The binder covers a lysine-rich stretch of helices and loops on a bacterial glutathione S-transferase-like protein. It is an antibody Fv, with its heavy chain mainly over the loops and its light chain over the helices. Nothing here is measured: structures and binding effects alike are computed predictions.

Target: MIKLYQFQTCPFCIKVRNKLDEMELDYETIEVPKDKAKRTKIKELSGQIKVPVIEDSDGTVVNDSRKIIEYLEEKYS

Starting design: VH: QVQLQQSGPELVKPGVSVKISCKASGYTFTYYNMYWVKQRPGQGLEWIGWIYPYNGDTKYNEKFKGKATLTADTSSSTASMQLSSLTSEDSAVYFCARDDEGLLDYWGQGTSVTVSS VL: DIVLTQSPASLAVSLGQRATISCRASESVTLYGVTFLNWYQQKPGQPPKLLIYRASTLQSGIPARFSGSGSRTDFTLTINPVEADDVATYYCQQSLNYPYTFGSGTKLEIK

Here is the predicted structure of the unmutated complex.
């Protein structure tokens, strides 16, 4: 099951959520604090603090909405 | 209070390089991309590229690859753009702007570059 | 490249009247329900200032007399009523696809 680290109003997060829905993929949203100083989980996972970030069931981590969409298309098309 | 303070005007000869700086204050410099924009009279606004100071990632408009080099110094909260091999076509005002989730919400005052022979 | 064509190139409007500025994209700037079209105001000798983002959302601190509408390829900036402080050039901008691009600009004057 894919984990999507995001917040609801982020336009790049919306883009990724809508892509996941279009592909009918199961995913869990994990809310990331808007306060960038408190984003310790995605910093640990991805080495950076911007959203969105995905963590796939096999442990693959991808950040950047464009790279995420490319990853999803390549793996789950 | 967010501020982006750019370096002063440059008057330079063709063929040299110039480095424009953009010093950020009032926010955490590494949390946002820094966007660079060129404006010539009558030519409108052109995106040059962005840099992400957190990790140094860059993205360039292909038109400016080889012309512009973007860097960031996190210790001084300063983004810089080097323009190489200057020609009269490089005469313009150059802006830095903070990119928050695709929005350019704060802009520097602009740096005029004039290339004259 | 996504070309943003603004019309008119310049426009003179009486104080208190409505100004309407059009931006047309050569391909959709709406993807998966999100529109990546923003509007900026630039007064002479100043940097651009963000007015409206995602086609229709007003930036904090911008007067309610500014509004935006549209989706996919056709967008409108409306200023109603026009005030003297609105003398500026207005640019649309897309941030969906590289290279990011700006419209050609619309200069607003008071007649």
């Amino acid at each position: 099951m894919i984990k999507l680290y995001q917040f609801q109003t982020c336009p790049f997060c919306i883009k990724v959520r809508n892509k996941l829905d279009e592909m009918e993929l199961d995913y869990e949203t994990i809310e990331v604090p808007k306060d960038k100083a408190k984003r310790t989980k995605i910093k640990e996972l991805s080495g950076q603090i911007k959203v969105p970030v995905i963590e796939d069931s096999d442990g693959t981590v991808v950040n950047d909405s464009r790279k995420i969409i490319e990853y999803l298309e390549e793996k789950y098309s | 209070q967010v501020q982006l303070q750019q370096s002063g005007p440059e008057l330079v000869k063709p063929g040299v390089s110039v480095k424009i700086s953009c010093k950020a204050s009032g926010y955490t410099f590494t949390y946002y991309n820094m966007y660079w924009v060129k404006q010539r009279p009558g030519q409108g606004l052109e995106w040059i590229g962005w840099i992400y100071p957190y990790n140094g990632d860059t993205k360039y408009n292909e038109k400016f690859k080889g012309k512009a080099t973007l860097t960031a110094d996190t210790s001084s909260s300063t983004a810089s753009m080097q323009l190489s091999s200057l020609t009269s076509e490089d005469s313009a005002v150059y802006f830095c702007a903070r990119d928050d989730e695709g929005l350019l919400d704060y802009w520097g005052q602009g740096t005029s570059v004039t290339v004259s022979s | 490249d996504i070309v943003l064509t603004q019309s008119p190139a310049s426009l003179a409007v009486s104080l208190g009247q409505r100004a309407t500025i059009s931006c047309r994209a050569s391909e959709s700037v709406t993807l998966y329900g999100v529109t990546f079209l923003n509007w900026y105001q630039q007064k002479p000798g100043q940097p651009p200032k963000l007015l409206i983002y995602r086609a229709s959302t007003l930036q904090s601190g911008i007067p309610a007399r500014f509004s935006g509408s549209g989706s996919r390829t056709d967008f409108t900036l409306t200023i109603n009523p026009v005030e003297a402080d609105d003398v500026a050039t207005y640019y649309c901008q897309q941030s969906l696809n590289y290279p990011y691009t700006f419209g050609s600009g619309t200069k607003l004057e008071i007649k």

Numbering runs sequentially along each chain, not by an antibody scheme. Binder residues are marked heavy-chain or light-chain, and unmarked residues belong to the target. Each trial edits the best design so far and is compared with it, and its edits carry forward only if predicted binding improves.

What follows for binding from heavy-chain Y to R at position 31, light-chain R to K at 54 and light-chain L to N at 96? The tyrosine rests on K36, A37 and I49, the arginine touches P11, and the leucine makes a backbone hydrogen bond to R66. Predicted binding becomes much weaker. No reliable pose emerges, so repulsion between the new arginine and K36 is only a guess.

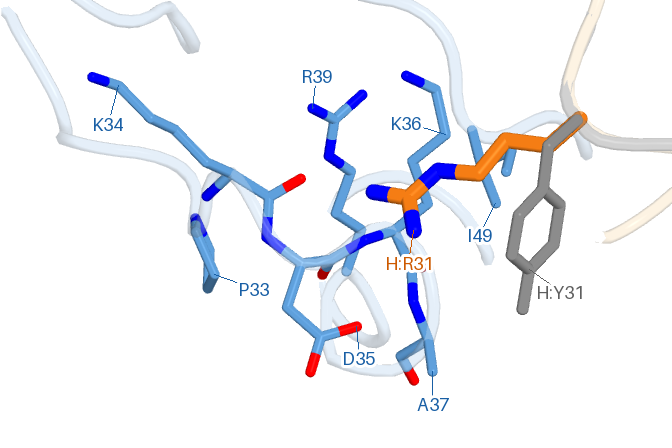
Heavy-chain Y to R at position 31, overlaid on the earlier pose near K36, A37 and I49, with the old side chain gray, the new orange and target residues blue. In every panel, a dashed line is a polar contact in that particular model; the description keeps to bonds found in a majority of the models.

Should I worry about heavy-chain Y to G at position 31, heavy-chain Y to N at 32 and light-chain F to Y at 36? Both tyrosines touch K36, and the phenylalanine lies against P11, F12 and K15. Yes, binding is predicted to worsen sharply. The complex cannot be placed with confidence; removing two rings may cost too much contact surface.

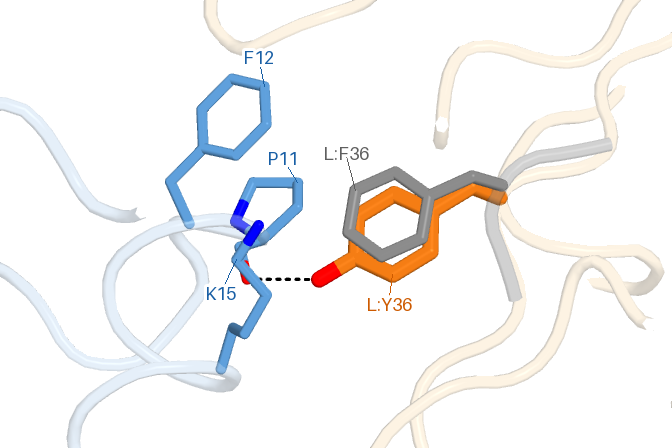
Light-chain F to Y at position 36, beside P11, F12 and K15.

Is affinity lost with light-chain Y to W at position 32, V to W at 34 and L to Y at 96? The tyrosine spans K15, N18, K19 and E22, the valine covers P11 and I14, and the leucine bonds to R66. Yes, modelled affinity falls. The tryptophans reach D21 and T9 but give up K19 and P11, while light-chain Y96 meets K15 instead of R66. The added bulk probably fits this helix poorly.

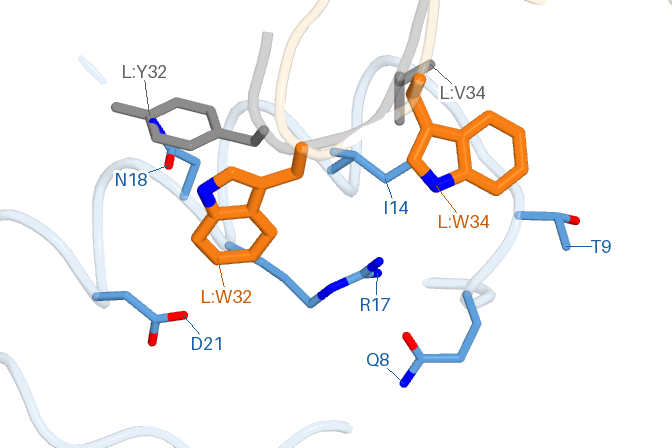
Light-chain Y to W at position 32 and V to W at 34, near T9, I14, N18 and D21.

Should I expect heavy-chain Y to S at position 52, with light-chain Y to I at 32 and F to L at 36, to change binding? The first ring touches Q48 and K50, the second hydrogen-bonds to N18 and K19, and the third covers P11, F12 and K15. Expect a change for the worse. The serine has no lasting contact, the isoleucine only grazes I14 and N18, and the leucine keeps just P11. Lost packing is the likely cause.

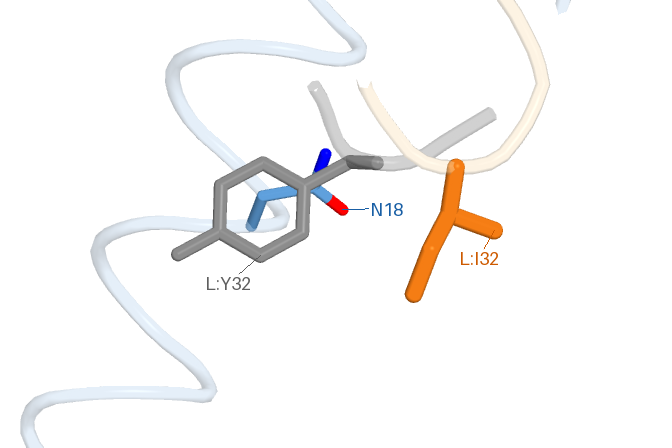
Light-chain Y to I at position 32, beside N18.

How do heavy-chain G to F at position 102 and light-chain Y to A at 98 change affinity? The glycine skims F12, while the tyrosine lies against R66 and hydrogen-bonds to it. They probably lower it. The phenylalanine gains C10, P11 and F12, but the alanine loses R66, the pose shifts, and light-chain Y32 loses its bonds to N18 and K19. The new packing apparently cannot repay those losses.

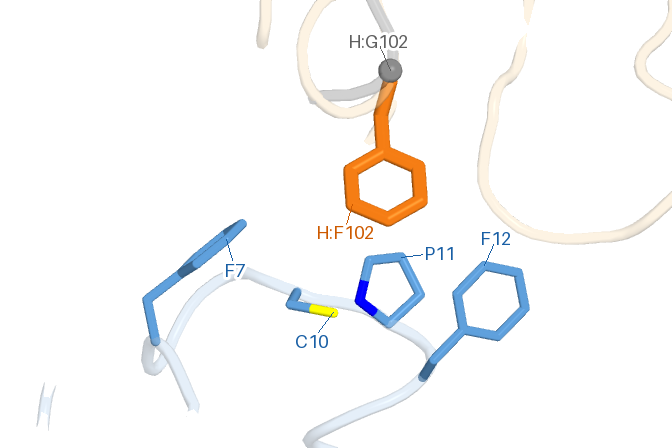
Heavy-chain G to F at position 102, near C10, P11 and F12.

What is the consequence of heavy-chain D to E at position 99, with light-chain Y to L at 32 and L to D at 96? The aspartate has no stable contact, the tyrosine spans K15 to E22, and the leucine bonds to R66. Predicted binding becomes stronger, and all three edits are kept. Light-chain L32 retains K15, N18 and K19 and adds I69, a natural nonpolar partner. Heavy-chain E99 just reaches K50, and light-chain D96 preserves the backbone bond to R66. Acids plausibly suit this basic surface, though no edit can be credited alone.

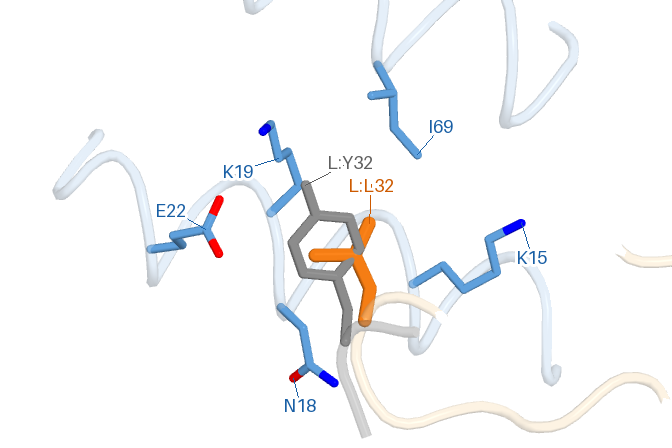
Light-chain Y to L at position 32, among K15, N18, K19, E22 and I69.

Are heavy-chain N to S at position 33 and light-chain L to T at 31 cause for concern? The asparagine hydrogen-bonds to K50, and the leucine brushes K15. No, they should enhance binding, and both carry forward. The serine keeps the bond, and the threonine settles against K15 as light-chain F36 loses touch with it. Small hydroxyl side chains may fit well beside these lysines, but the contacts explain little.

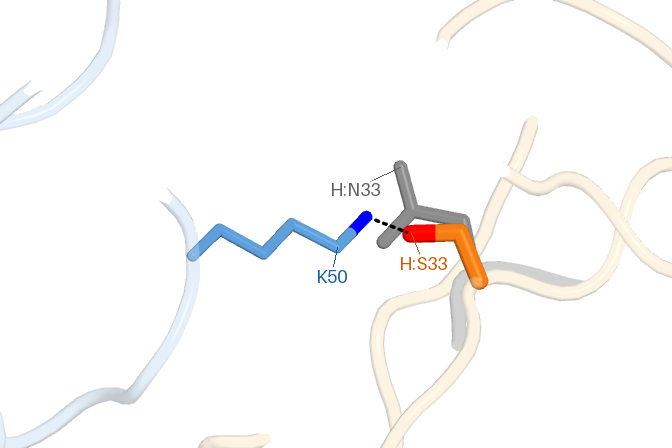
Heavy-chain N to S at position 33, beside K50.

Does affinity suffer from heavy-chain G to D at position 56, heavy-chain L to E at 103 and light-chain Y to E at 100? Only the tyrosine touches the target, by now just grazing R66. No, predicted affinity rises, and this becomes the best design so far. None of the new acids makes a steady contact. Elsewhere, heavy-chain D57 forms a salt bridge with K67, light-chain T31 hydrogen-bonds to K15 and light-chain F36 regains it, though heavy-chain D100 releases K36. Longer-range attraction to the positive surface may contribute.

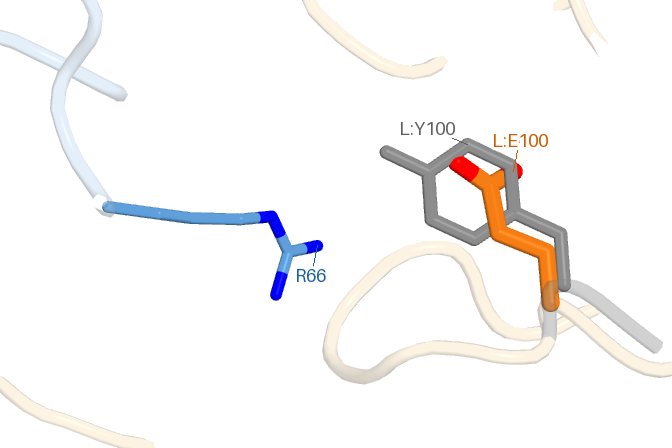
Light-chain Y to E at position 100, near R66.

Will heavy-chain Y to L at position 31 and Y to R at 54 leave binding intact or change it? The first ring covers K36, A37 and I49, the second G47, Q48 and I49. They are predicted to change it greatly, for the worse. The leucine loses A37, and the arginine keeps only Q48 while approaching K43. Reduced packing and repulsion between like charges probably combine.

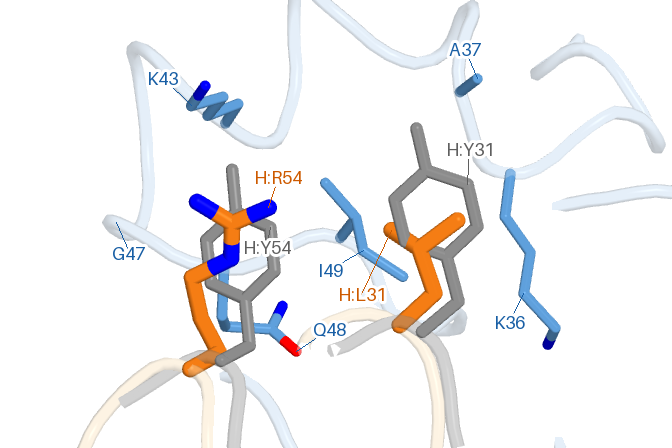
Heavy-chain Y to L at position 31 and Y to R at 54, near K36, K43, Q48 and I49.

How does affinity respond to heavy-chain D to A at position 105, with light-chain L to Y at 32 and G to S at 33? The aspartate has no regular partner, the leucine touches K15, N18, K19 and I69, and the glycine skims I14 and N18. It probably drops steeply. The tyrosine recovers E22 and its bond to K19, though light-chain T31 loses its bond to K15. These contacts hardly explain the drop; losing an acid or the glycine's flexibility might.

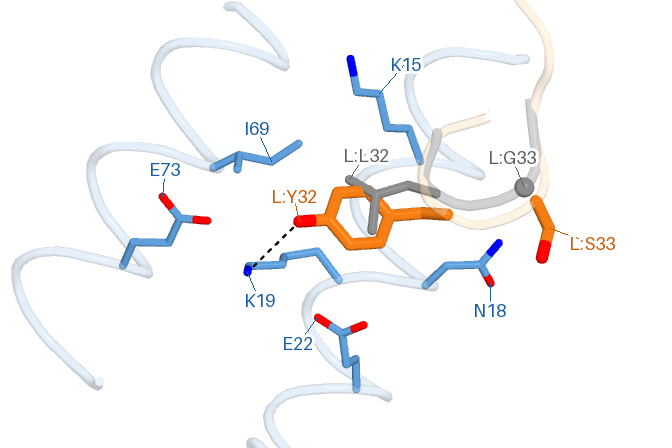
Light-chain L to Y at position 32 and G to S at 33, near N18, K19 and E22.

What do light-chain V to I at position 34 and Y to R at 98 do to binding? The valine sits on P11, I14 and K15, and the tyrosine on R66. Modelled binding becomes weaker. The isoleucine keeps the same partners, but the arginine puts positive charge beside R66, and heavy-chain D57 loses K67. Repulsion seems the likelier culprit.

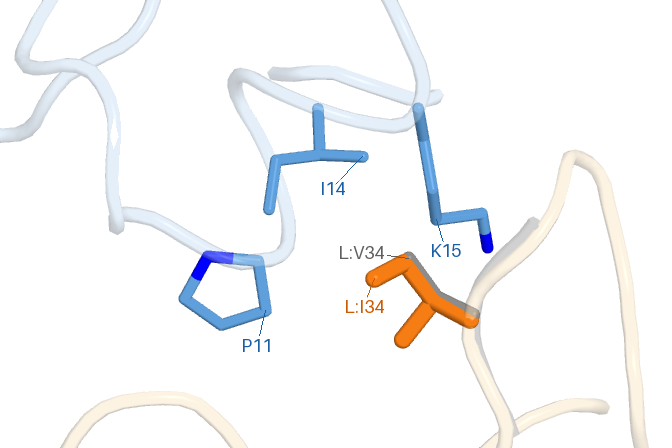
Light-chain V to I at position 34, beside P11, I14 and K15.

Should I be uneasy about heavy-chain S to D at position 33, with light-chain G to S at 33 and D to L at 96? The serine bonds to K50, the glycine skims I14 and N18, and the aspartate now forms a salt bridge with K15 alongside its backbone bond to R66. Yes, binding is predicted to worsen greatly. Heavy-chain D33 pairs with K50, but heavy-chain E99 loses its own bridge to that lysine, and the leucine cannot balance K15's charge. The net loss of charge pairing may matter.

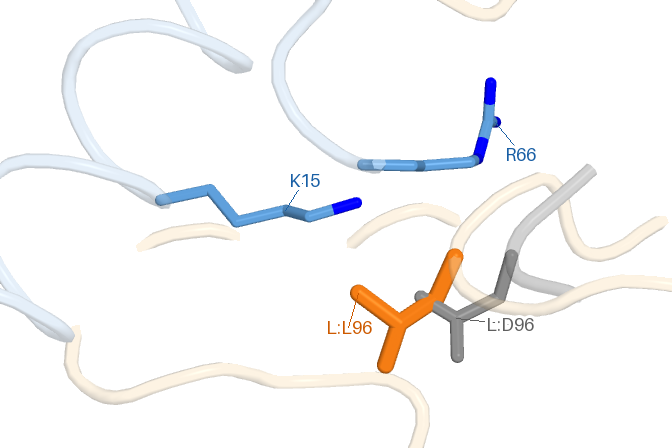
Light-chain D to L at position 96, near K15 and R66.

Does a variant with heavy-chain E to F at position 101, light-chain F to H at 36 and light-chain R to L at 54 lose affinity? All three original residues touch P11, and the phenylalanine also meets F12 and K15. Yes, computed affinity declines. Heavy-chain F101 covers C10, P11 and F12 and the leucine retains P11, but the histidine holds only F12, and light-chain D96 loses its bridge to K15. Loosening around K15 may outweigh the added packing.

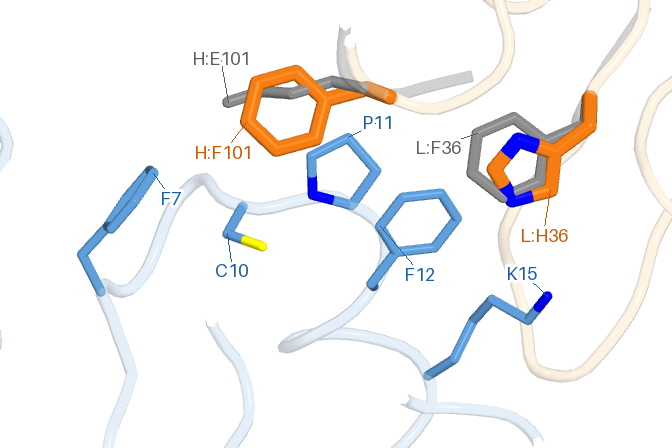
Heavy-chain E to F at position 101 and light-chain F to H at 36, near P11, F12 and K15.

Should I expect binding to hold or change with heavy-chain Y to K at position 31, light-chain L to F at 32 and light-chain S to Q at 95? The tyrosine lies on K36, A37 and I49, the leucine reaches from K15 to I69, and the serine makes a backbone bond to R66. Expect it to become far worse. With no trustworthy pose, a lysine unwelcome beside K36 is just one possible reason.

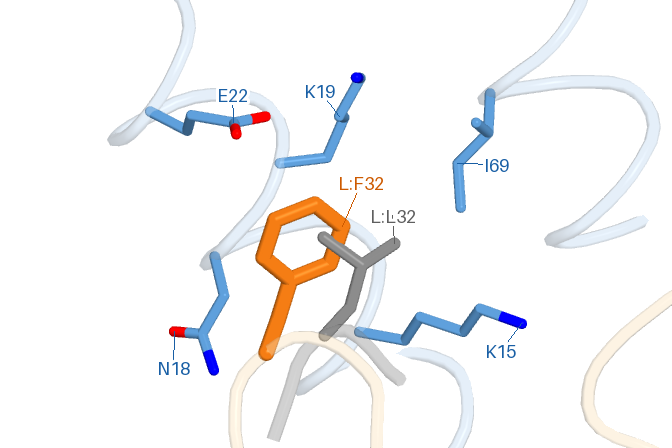
Light-chain L to F at position 32, among K15, N18, K19 and I69.

How is affinity affected by heavy-chain Y to I at positions 31 and 54, plus light-chain F to I at 36? The tyrosines flank I49, and the phenylalanine covers P11, F12 and K15. It is probably lowered. The isoleucines lose A37, G47, and both P11 and K15, respectively. Greasiness alone seems a poor substitute for a ring's breadth.

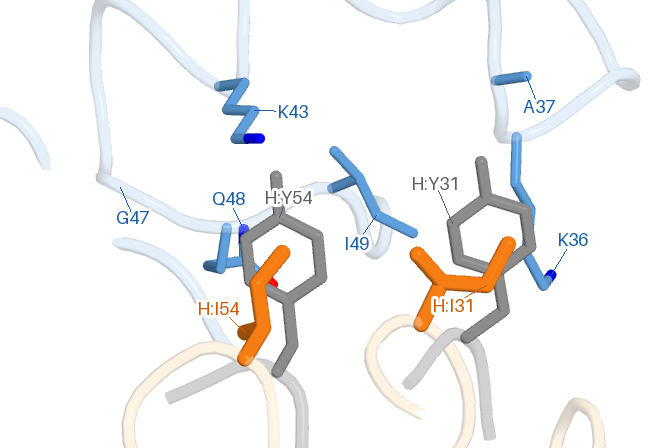
Heavy-chain Y to I at positions 31 and 54, near K36, A37, G47, Q48 and I49.

What comes of heavy-chain Y to N at position 52, with light-chain L to M at 32 and D to N at 96? The tyrosine now hydrogen-bonds to Q48 and the I49 backbone and rests on K50, the leucine touches K15, N18, K19 and I69, and the aspartate pairs with K15. Predicted binding becomes much weaker. Heavy-chain N52 merely brushes Q48, the methionine touches only N18 and E22, and light-chain N96 offers K15 hydrogen bonds without charge. Several anchors appear to weaken together.

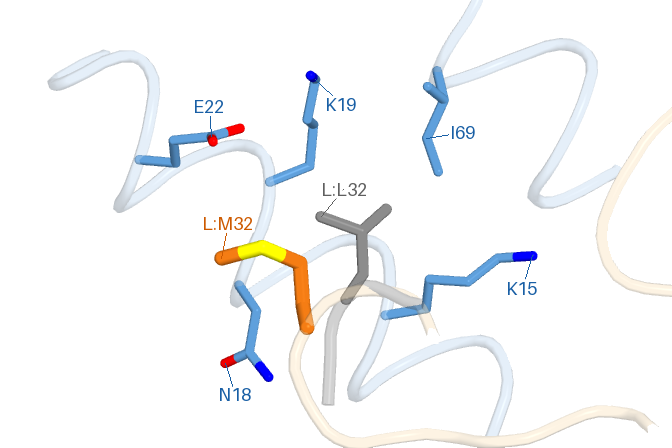
Light-chain L to M at position 32, among K15, N18, K19, E22 and I69.

Need I worry about light-chain R to W at position 54 and D to Y at 96? The arginine touches P11, and the aspartate links K15 and R66. Yes, modelled binding deteriorates badly. The tryptophan keeps P11, while the tyrosine lies against K15 with no salt bridge and loses R66. Like leucine and asparagine there, it suggests the charge matters, although none is tested alone.

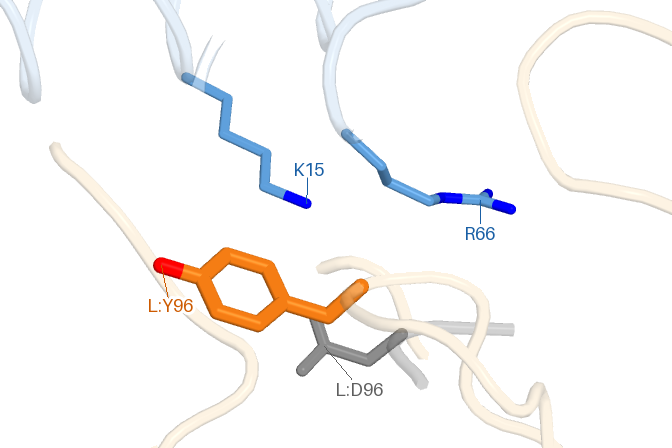
Light-chain D to Y at position 96, near K15 and R66.

Do heavy-chain Y to N at position 31, light-chain L to N at 32 and light-chain S to R at 95 cost affinity? The tyrosine covers K36, A37 and I49, the leucine K15, N18, K19 and I69, and the serine bonds to R66. Yes, the predicted loss is large. The asparagines give up A37, K19 and I69. The arginine keeps the backbone bond, and heavy-chain acids gain bridges to K36 and R39 but lose K67. Those gains apparently cannot replace the lost packing.

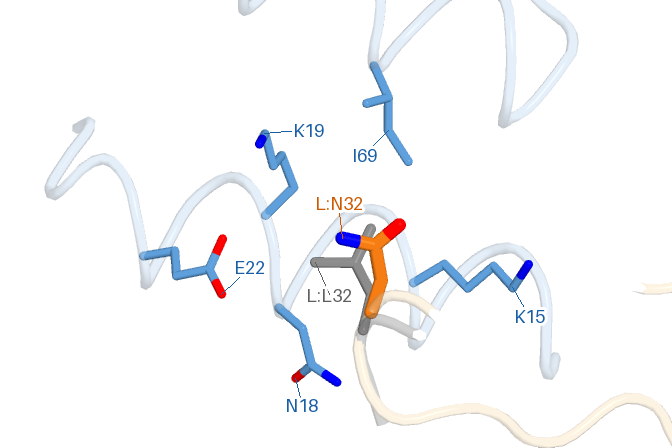
Light-chain L to N at position 32, among K15, N18, K19 and I69.

The best design overall comes from the eighth trial and is predicted to bind far better than the start, with a confidently modelled interface. It carries heavy-chain S33, D56, E99 and E103, and light-chain T31, L32, D96 and E100.

Final design: VH: QVQLQQSGPELVKPGVSVKISCKASGYTFTYYSMYWVKQRPGQGLEWIGWIYPYNDDTKYNEKFKGKATLTADTSSSTASMQLSSLTSEDSAVYFCAREDEGELDYWGQGTSVTVSS VL: DIVLTQSPASLAVSLGQRATISCRASESVTTLGVTFLNWYQQKPGQPPKLLIYRASTLQSGIPARFSGSGSRTDFTLTINPVEADDVATYYCQQSDNYPETFGSGTKLEIK

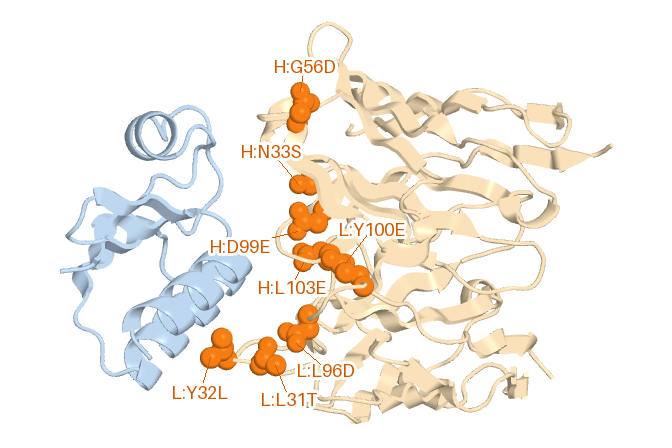
The final complex, with the target pale blue, the binder pale orange and side chains that differ from the start as orange spheres.

Because edits come in groups, the preferences at single positions remain inferences. The predictions favor broad aromatic side chains on the target's loops: tyrosines at heavy-chain 31, 52 and 54, covering K36, A37 and G47 through K50. Around P11, F12 and the neighboring helix they favor light-chain F36, a compact V34 and a leucine at 32 that reaches I69, with light-chain Y98 against R66.

The lysines call for acids and small polar groups: heavy-chain E99 and S33 for K50, light-chain D96 and T31 for K15, and heavy-chain D57 for K67. Further acids nearby may help without direct contact. The predictions argue against positive charge beside K36, K43 or R66, shrinking the heavy-chain tyrosines, neutralizing light-chain D96, or adding bulk that gains new contacts at the expense of established ones.